Engineer: The target is a stress-response A/B barrel domain-containing protein, possibly just one domain of it.

Its sequence: MILHQVAFTWRESVSDDDVRALTAALTEMATQIPSIRSYVAAPNLRVRPSDVDYAIAAIVDDEAGLAGYLDHPAHLAVYESHLGPMLASRHASQLPLSAGTLTA

The starting nanobody: EVQLVESGGGLVQAGGSLRLSCVASGIIIENSMMAWYRQPPGNERDWVATISGSYSVSADSVKGRFTVSRDNAKNTLYLQMNSLEPEDTATYYCWDEDRNIWGQGTLVTVSS

Structure prediction before any mutation:
């Protein structure tokens, strides 16, 4: 399995309402994309000081599952309505996961 | 050396067309999430369009007029710009979103 993580920073014009709308849209998107096993999207808690505004984490089975998510029209629809106008920067990583290694 | 190099900018009259190119070297962009952004004079950089896989989306302000595409054989991203308006005047940037690599930009000036 793969843990896909993305950190975002926003343009100055982005409001809290824009972020809430994005979070709702990403949550709905995750229900529409079969290759996503698990998904979280939220503003950075900033428990430690940070320049990152927002992050997501997704669990997919393999590289094909990641492509099935990132190239999915529901994901591009979130870019069209939210992320495209909002983004200042994006940094992504993929970690290997053994089955059942991350739990709440 | 890894580079994204934009070209095809210039001066054009309103209603005209331009095609921008972004040629990648040192990397293969075929499987990358790629985007075009633009920075109008004195303003923040604005999103224009994003392409991933076979799907693309664009900003409302350019929808129906601008088309993003890529030619994997030439390792090149394109932006076809039709029905240009003075408000489209900006420096246009290519972005490999997966690698977080920006091009140097190409200036488009649309005169009325």
């Amino acid at each position: 399995m793969i843990l896909h993580q993305v950190a975002f920073t926003w343009r100055e014009s982005v409001s809290d309402d824009d972020v809430r709308a994005l979070t709702a849209a990403l949550t709905e998107m995750a229900t529409q994309i079969p290759s996503i096993r698990s998904y979280v999207a939220a503003p950075n808690l900033r428990v430690r000081p940070s320049d990152v505004d927002y992050a997501i984490a997704a669990i997919v089975d393999d590289e094909a599952g990641l492509a099935g998510y990132l190239d999915h029209p529901a994901h591009l629809a979130v870019y069209e309505s939210h992320l495209g106008p909002m983004l200042a920067s994006r940094h992504a990583s993929q970690l290997p996961l053994s089955a059942g290694t991350l739990t709440a | 050396e890894v580079q994204l190099v934009e070209s095809g900018g210039g001066l054009v009259q309103a209603g005209g067309s331009l095609r921008l190119s972004c040629v990648a070297s040192g990397i293969i962009i075929e499987n990358s999430m790629m985007a075009w952004y633009r920075q109008p004079p004195g303003n923040e950089r604005d999103w224009v369009a994003t392409i991933s896989g076979s799907y693309s989306v664009s900003a409302d302000s350019v929808k129906g007029r601008f088309t993003v595409s890529r030619d994997n054989a030439k390792n090149t991203l394109y932006l076809q710009m039709n029905s240009l308006e003075p408000e489209d005047t900006a420096t246009y940037y290519c972005w490999d979103e997966d690698r977080n690599i920006w091009g140097q930009g190409t200036l488009v000036t649309v005169s009325s």

Where do they meet?

Analyst: On the target's helical stretch from L70 to P85, the strand from A88 to A92 and a loop around R11. Numbering is sequential along each chain, not an antibody scheme. All structures and effects here are computed predictions, with no laboratory measurement behind them.

Engineer: In the binder's CDR2, what about S to P at position 52 with Y to V at 55?

Analyst: S52 hydrogen-bonds to the target's D71 and L70 backbone and touches L76; Y55 rests on P73. The mutant ranks better and becomes the current lead. P52 meets L70 and L76, V55 meets D71 and L76, and binder S54 gains hydrogen bonds to D71. Neither substitution can be credited separately.

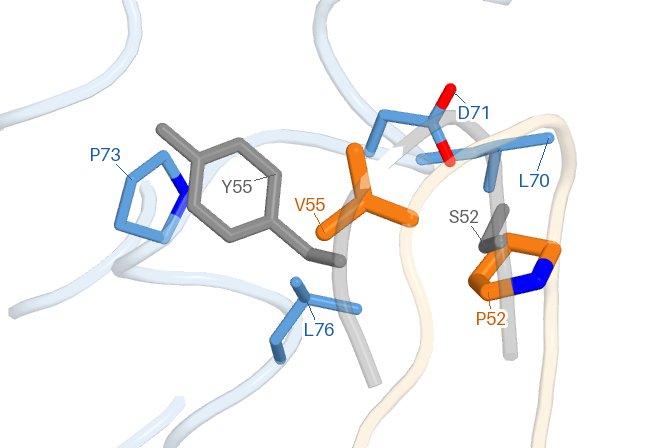
S52P and Y55V by target L70, D71, P73 and L76, with old side chains gray, new ones orange and target residues blue. In every panel, a dashed line is a polar contact in that particular model; the text follows the consensus of the predictions, so the two can differ.

Engineer: S to R at 54, with N to S at 100 in CDR3?

Analyst: S54 bonds to target D71 through backbone and side chain; N100 touches and hydrogen-bonds to H91. The predicted effect is neutral, so the lead stands. R54 keeps only the backbone bond, while S100 bonds to R90's backbone, perhaps compensating.

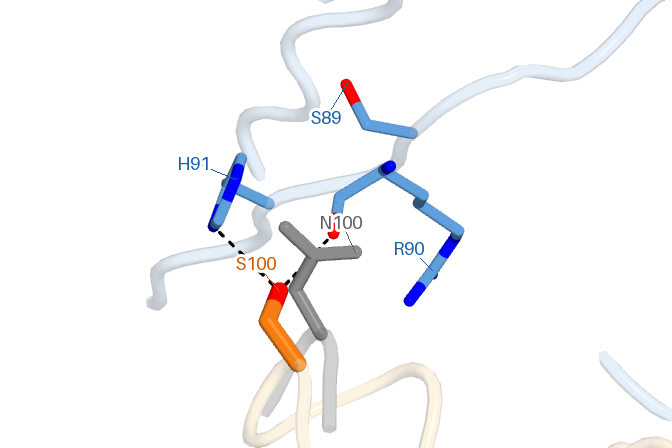
N100S near target S89, R90 and H91.

Engineer: E to L at CDR3 position 97?

Analyst: E97 lies against target Y79 and R90, with a hydrogen bond to Y79 and both a salt bridge and a backbone bond to R90. The modelled interaction gets stronger, making this the current lead. L97 keeps the backbone bond and packing with R90. Leucine may suit the hydrocarbon part of arginine while avoiding the cost of burying a charge.

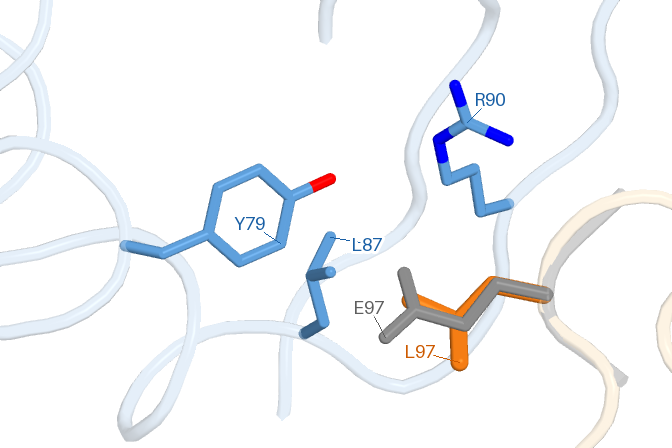
E97L near target Y79, L87 and R90.

Engineer: N to L at 100?

Analyst: N100 has its hydrogen bond and packing with target H91. The predicted effect is negative. L100 touches S89 and H91, but its side chain cannot hydrogen-bond, and binder L97 loses its bond to R90. A polar group probably fits better here.

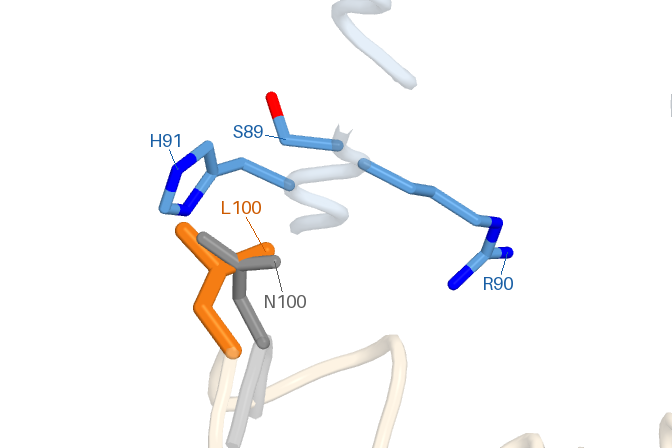
N100L beside target S89, R90 and H91.

Engineer: M to L at 33 in CDR1, plus V to A at 55?

Analyst: M33 leans on target Y79 and R90, and V55 on L76. This pair ranks worse. L33 only grazes the target, and A55 trades L76 for a backbone bond to D71. Shorter reach at either position could be responsible.

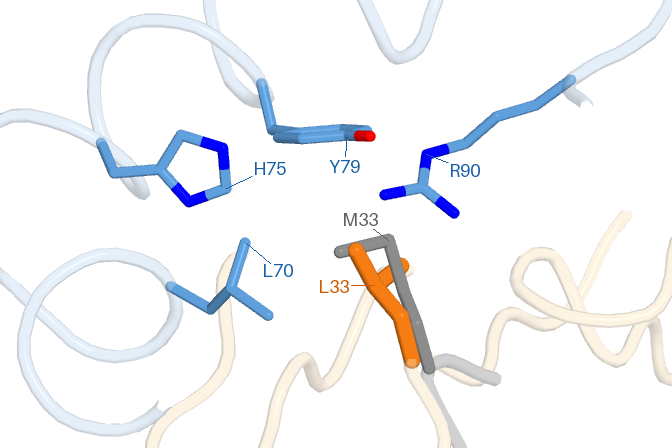
M33L with target L70, H75, Y79 and R90.

Engineer: V to E at 55?

Analyst: From valine's contact with target L76, the change leaves the modelled interaction about as strong, and is not kept. E55 lies against D71 and bonds to it through the backbone, so this position apparently tolerates a charge.

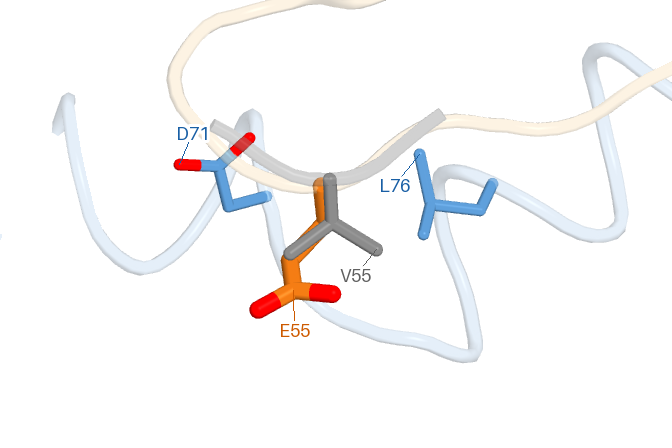
V55E near target D71 and L76.

Engineer: P to L at 52?

Analyst: P52 sits against target L70 and L76. Leucine is predicted to diminish binding. It scarcely reaches them, and binder W47 and T50 lose Y79, although binder E44 gains contacts around R11. The bulkier residue may shift the nanobody.

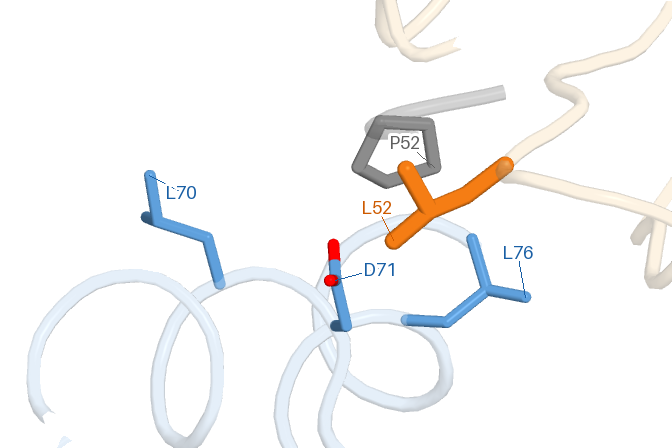
P52L by target L70, D71 and L76.

Engineer: V to K at 57 in CDR2, with L to K at 97?

Analyst: V57 covers target L76 and E80, while L97 holds R90. The mutant ranks far worse. No reliable binding arrangement emerges, so contacts cannot explain it. Lysine beside R90 might be repelled, but either substitution could be to blame.

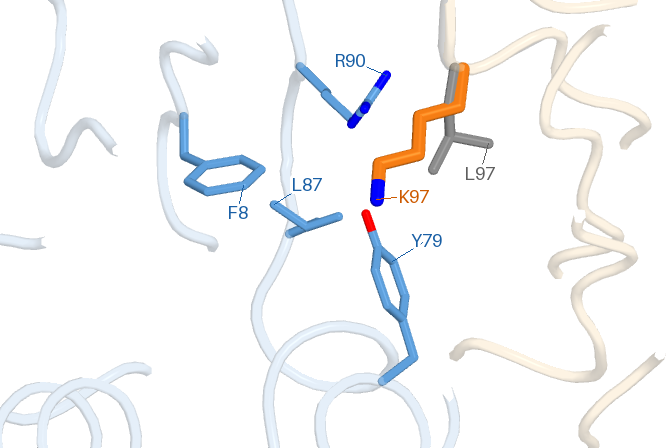
L97K, superimposed on the earlier design's pose, with target F8, Y79, L87 and R90.

Engineer: W to Y at CDR3 position 95?

Analyst: W95 spans the target from L87 to R90. The ranking is essentially unchanged, and tryptophan stays. Y95 only brushes A88 and S89; gains elsewhere, including binder N100 bonding to R90's backbone, may offset the losses.

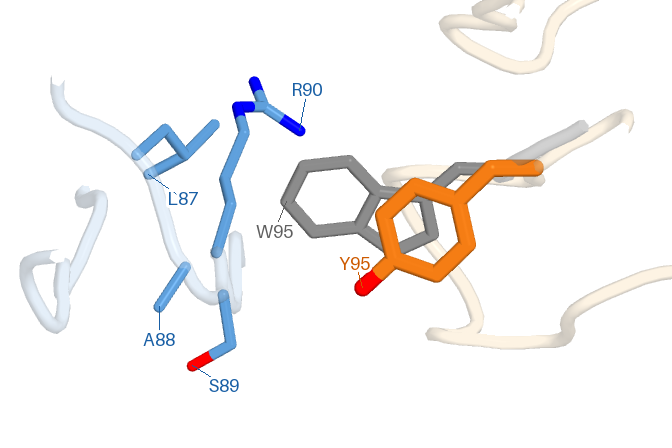
W95Y along target L87, A88, S89 and R90.

Engineer: S to Y at 58 in CDR2?

Analyst: S58 hardly reaches target E80. The predicted effect is neutral, and the lead stands. Y58 is similarly peripheral, which probably explains the indifference.

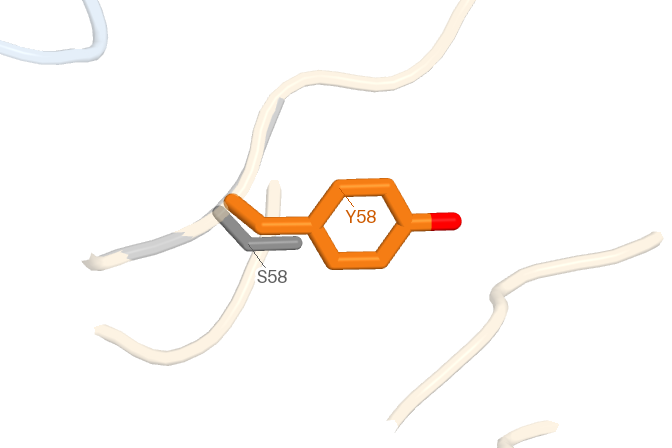
S58Y, with no target residue near enough to draw.

Engineer: And S to Y at 58 together with P to S at 52?

Analyst: P52 contacts target L70 and L76, while S58 skims E80. The combination is predicted to boost binding and becomes the current lead. S52 regains its hydrogen bonds to D71 and L70's backbone, and binder V55 reaches P73, though S54 releases D71. Since Y58 alone is neutral, serine's bonding likely drives the gain, at least alongside Y58.

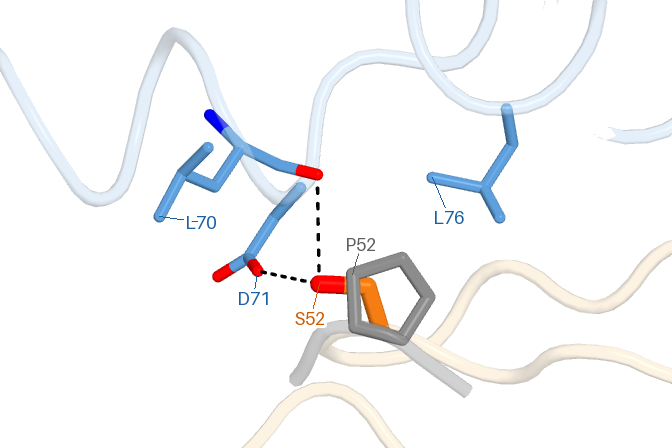
P52S beside target L70, D71 and L76.

Engineer: V to I at 55?

Analyst: V55 now rests on target P73 and L76. The mutant ranks about the same, so valine remains. I55 touches the same residues, and its extra carbon seems to add little.

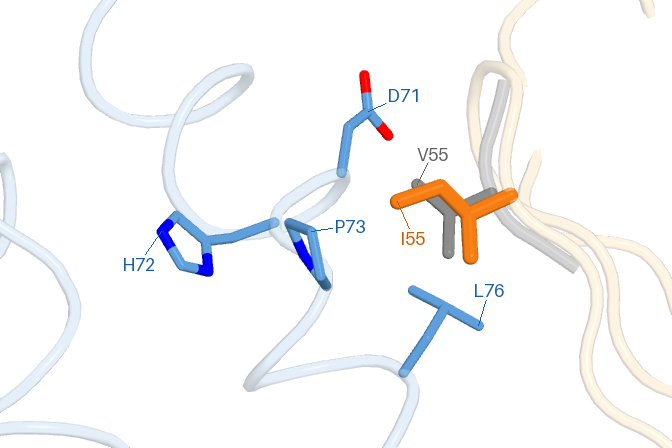
V55I near target D71, H72, P73 and L76.

Engineer: L to V at 97?

Analyst: L97 now touches target Y79 as well as R90. The modelled interaction gets weaker. V97 keeps R90 but misses Y79, and binder S52 loses its bond to L70. Valine is probably too short.

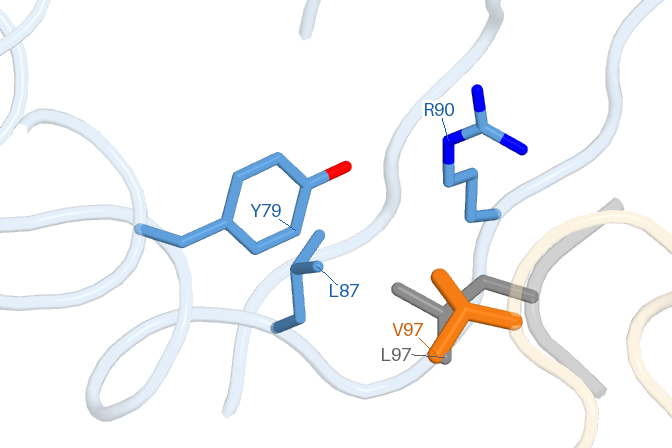
L97V with target Y79, L87 and R90.

Engineer: V to T at 57?

Analyst: V57 lies across target L76 and E80. The predicted effect is negative. T57 retains both, so the contacts explain little. A hydroxyl may suit L76 poorly, and binder D60 now lies near the like-charged E80.

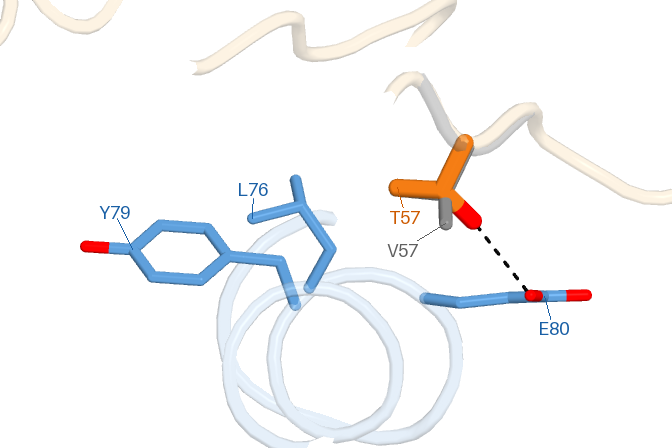
V57T against target L76, Y79 and E80.

Engineer: W to T at 95, with N to A at 100?

Analyst: W95 covers target L87, S89 and R90; N100 touches R90 and hydrogen-bonds to H91. The modelled interaction gets much weaker. T95 makes no lasting contact, A100 merely touches H91, and binder L97 loses its packing. Shrinking both probably undermines CDR3's hold, though their shares are unknown.

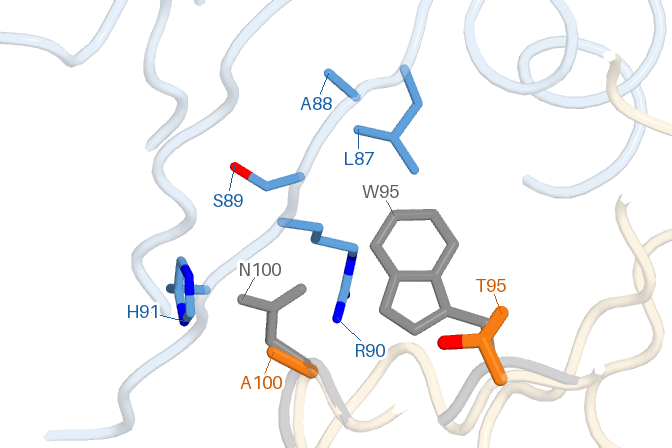
W95T and N100A along target L87 to H91.

Engineer: G to D at CDR2 position 53, with Y to F at 58?

Analyst: G53's backbone bonds to target D71, and Y58 only skirts E80. This mutant ranks worse. D53 loses that bond and presses its negative charge against D71, while F58 stays peripheral. Repulsion is a plausible cause, but it is not isolated.

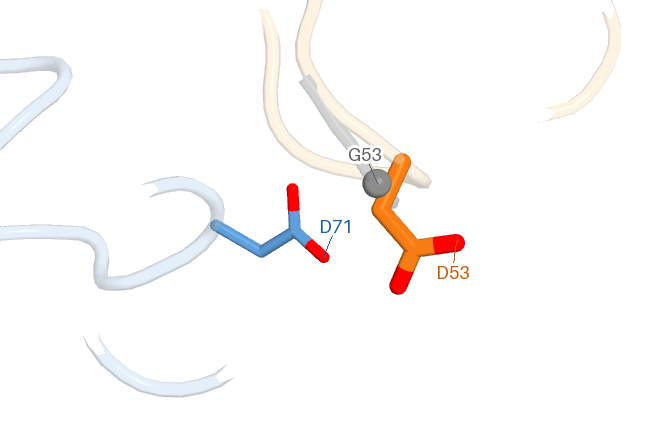
G53D next to target D71.

Engineer: Which design comes out best overall?

Analyst: The one carrying Y to V at 55, S to Y at 58 and E to L at 97, with serine restored at 52. It ranks far better than the start, with a confidently predicted interface.

Its sequence: EVQLVESGGGLVQAGGSLRLSCVASGIIIENSMMAWYRQPPGNERDWVATISGSVSVYADSVKGRFTVSRDNAKNTLYLQMNSLEPEDTATYYCWDLDRNIWGQGTLVTVSS

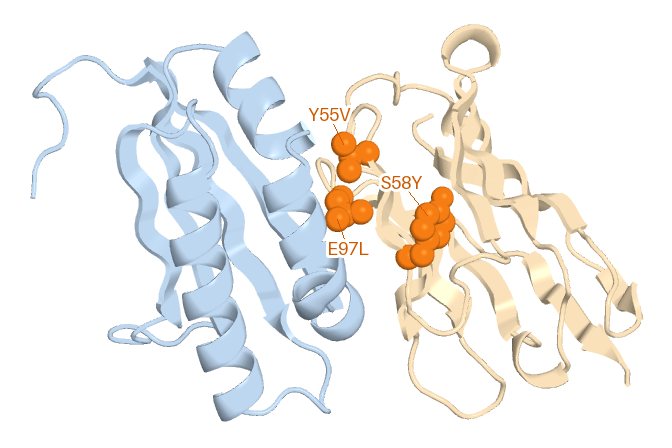
The final complex, with target pale blue, binder pale orange and side chains differing from the start as orange spheres.

Engineer: What does this target want from a binder?

Analyst: On the helical side, the predictions favor a small hydrogen-bonding serine at binder position 52 for target L70 and D71, and nonpolar valine at 57 over L76. Binder G53 and M33 are worth keeping, though each is changed only in a pair. At the strand they favor leucine at 97 between target Y79 and R90, an aromatic at 95 and a polar residue at 100. Binder positions 55 and 58 allow some variety.

Other modelled contacts go untested: binder E44 and D46 pair with target R11, K63 with E80 and D98 with R90, while W47 lies on G84 and P85. The predictions argue against leucine at binder 52 or 100, threonine at 57 and valine at 97, and more tentatively against an acid at 53, lysines at 57 and 97, or shrinking 95 and 100 together.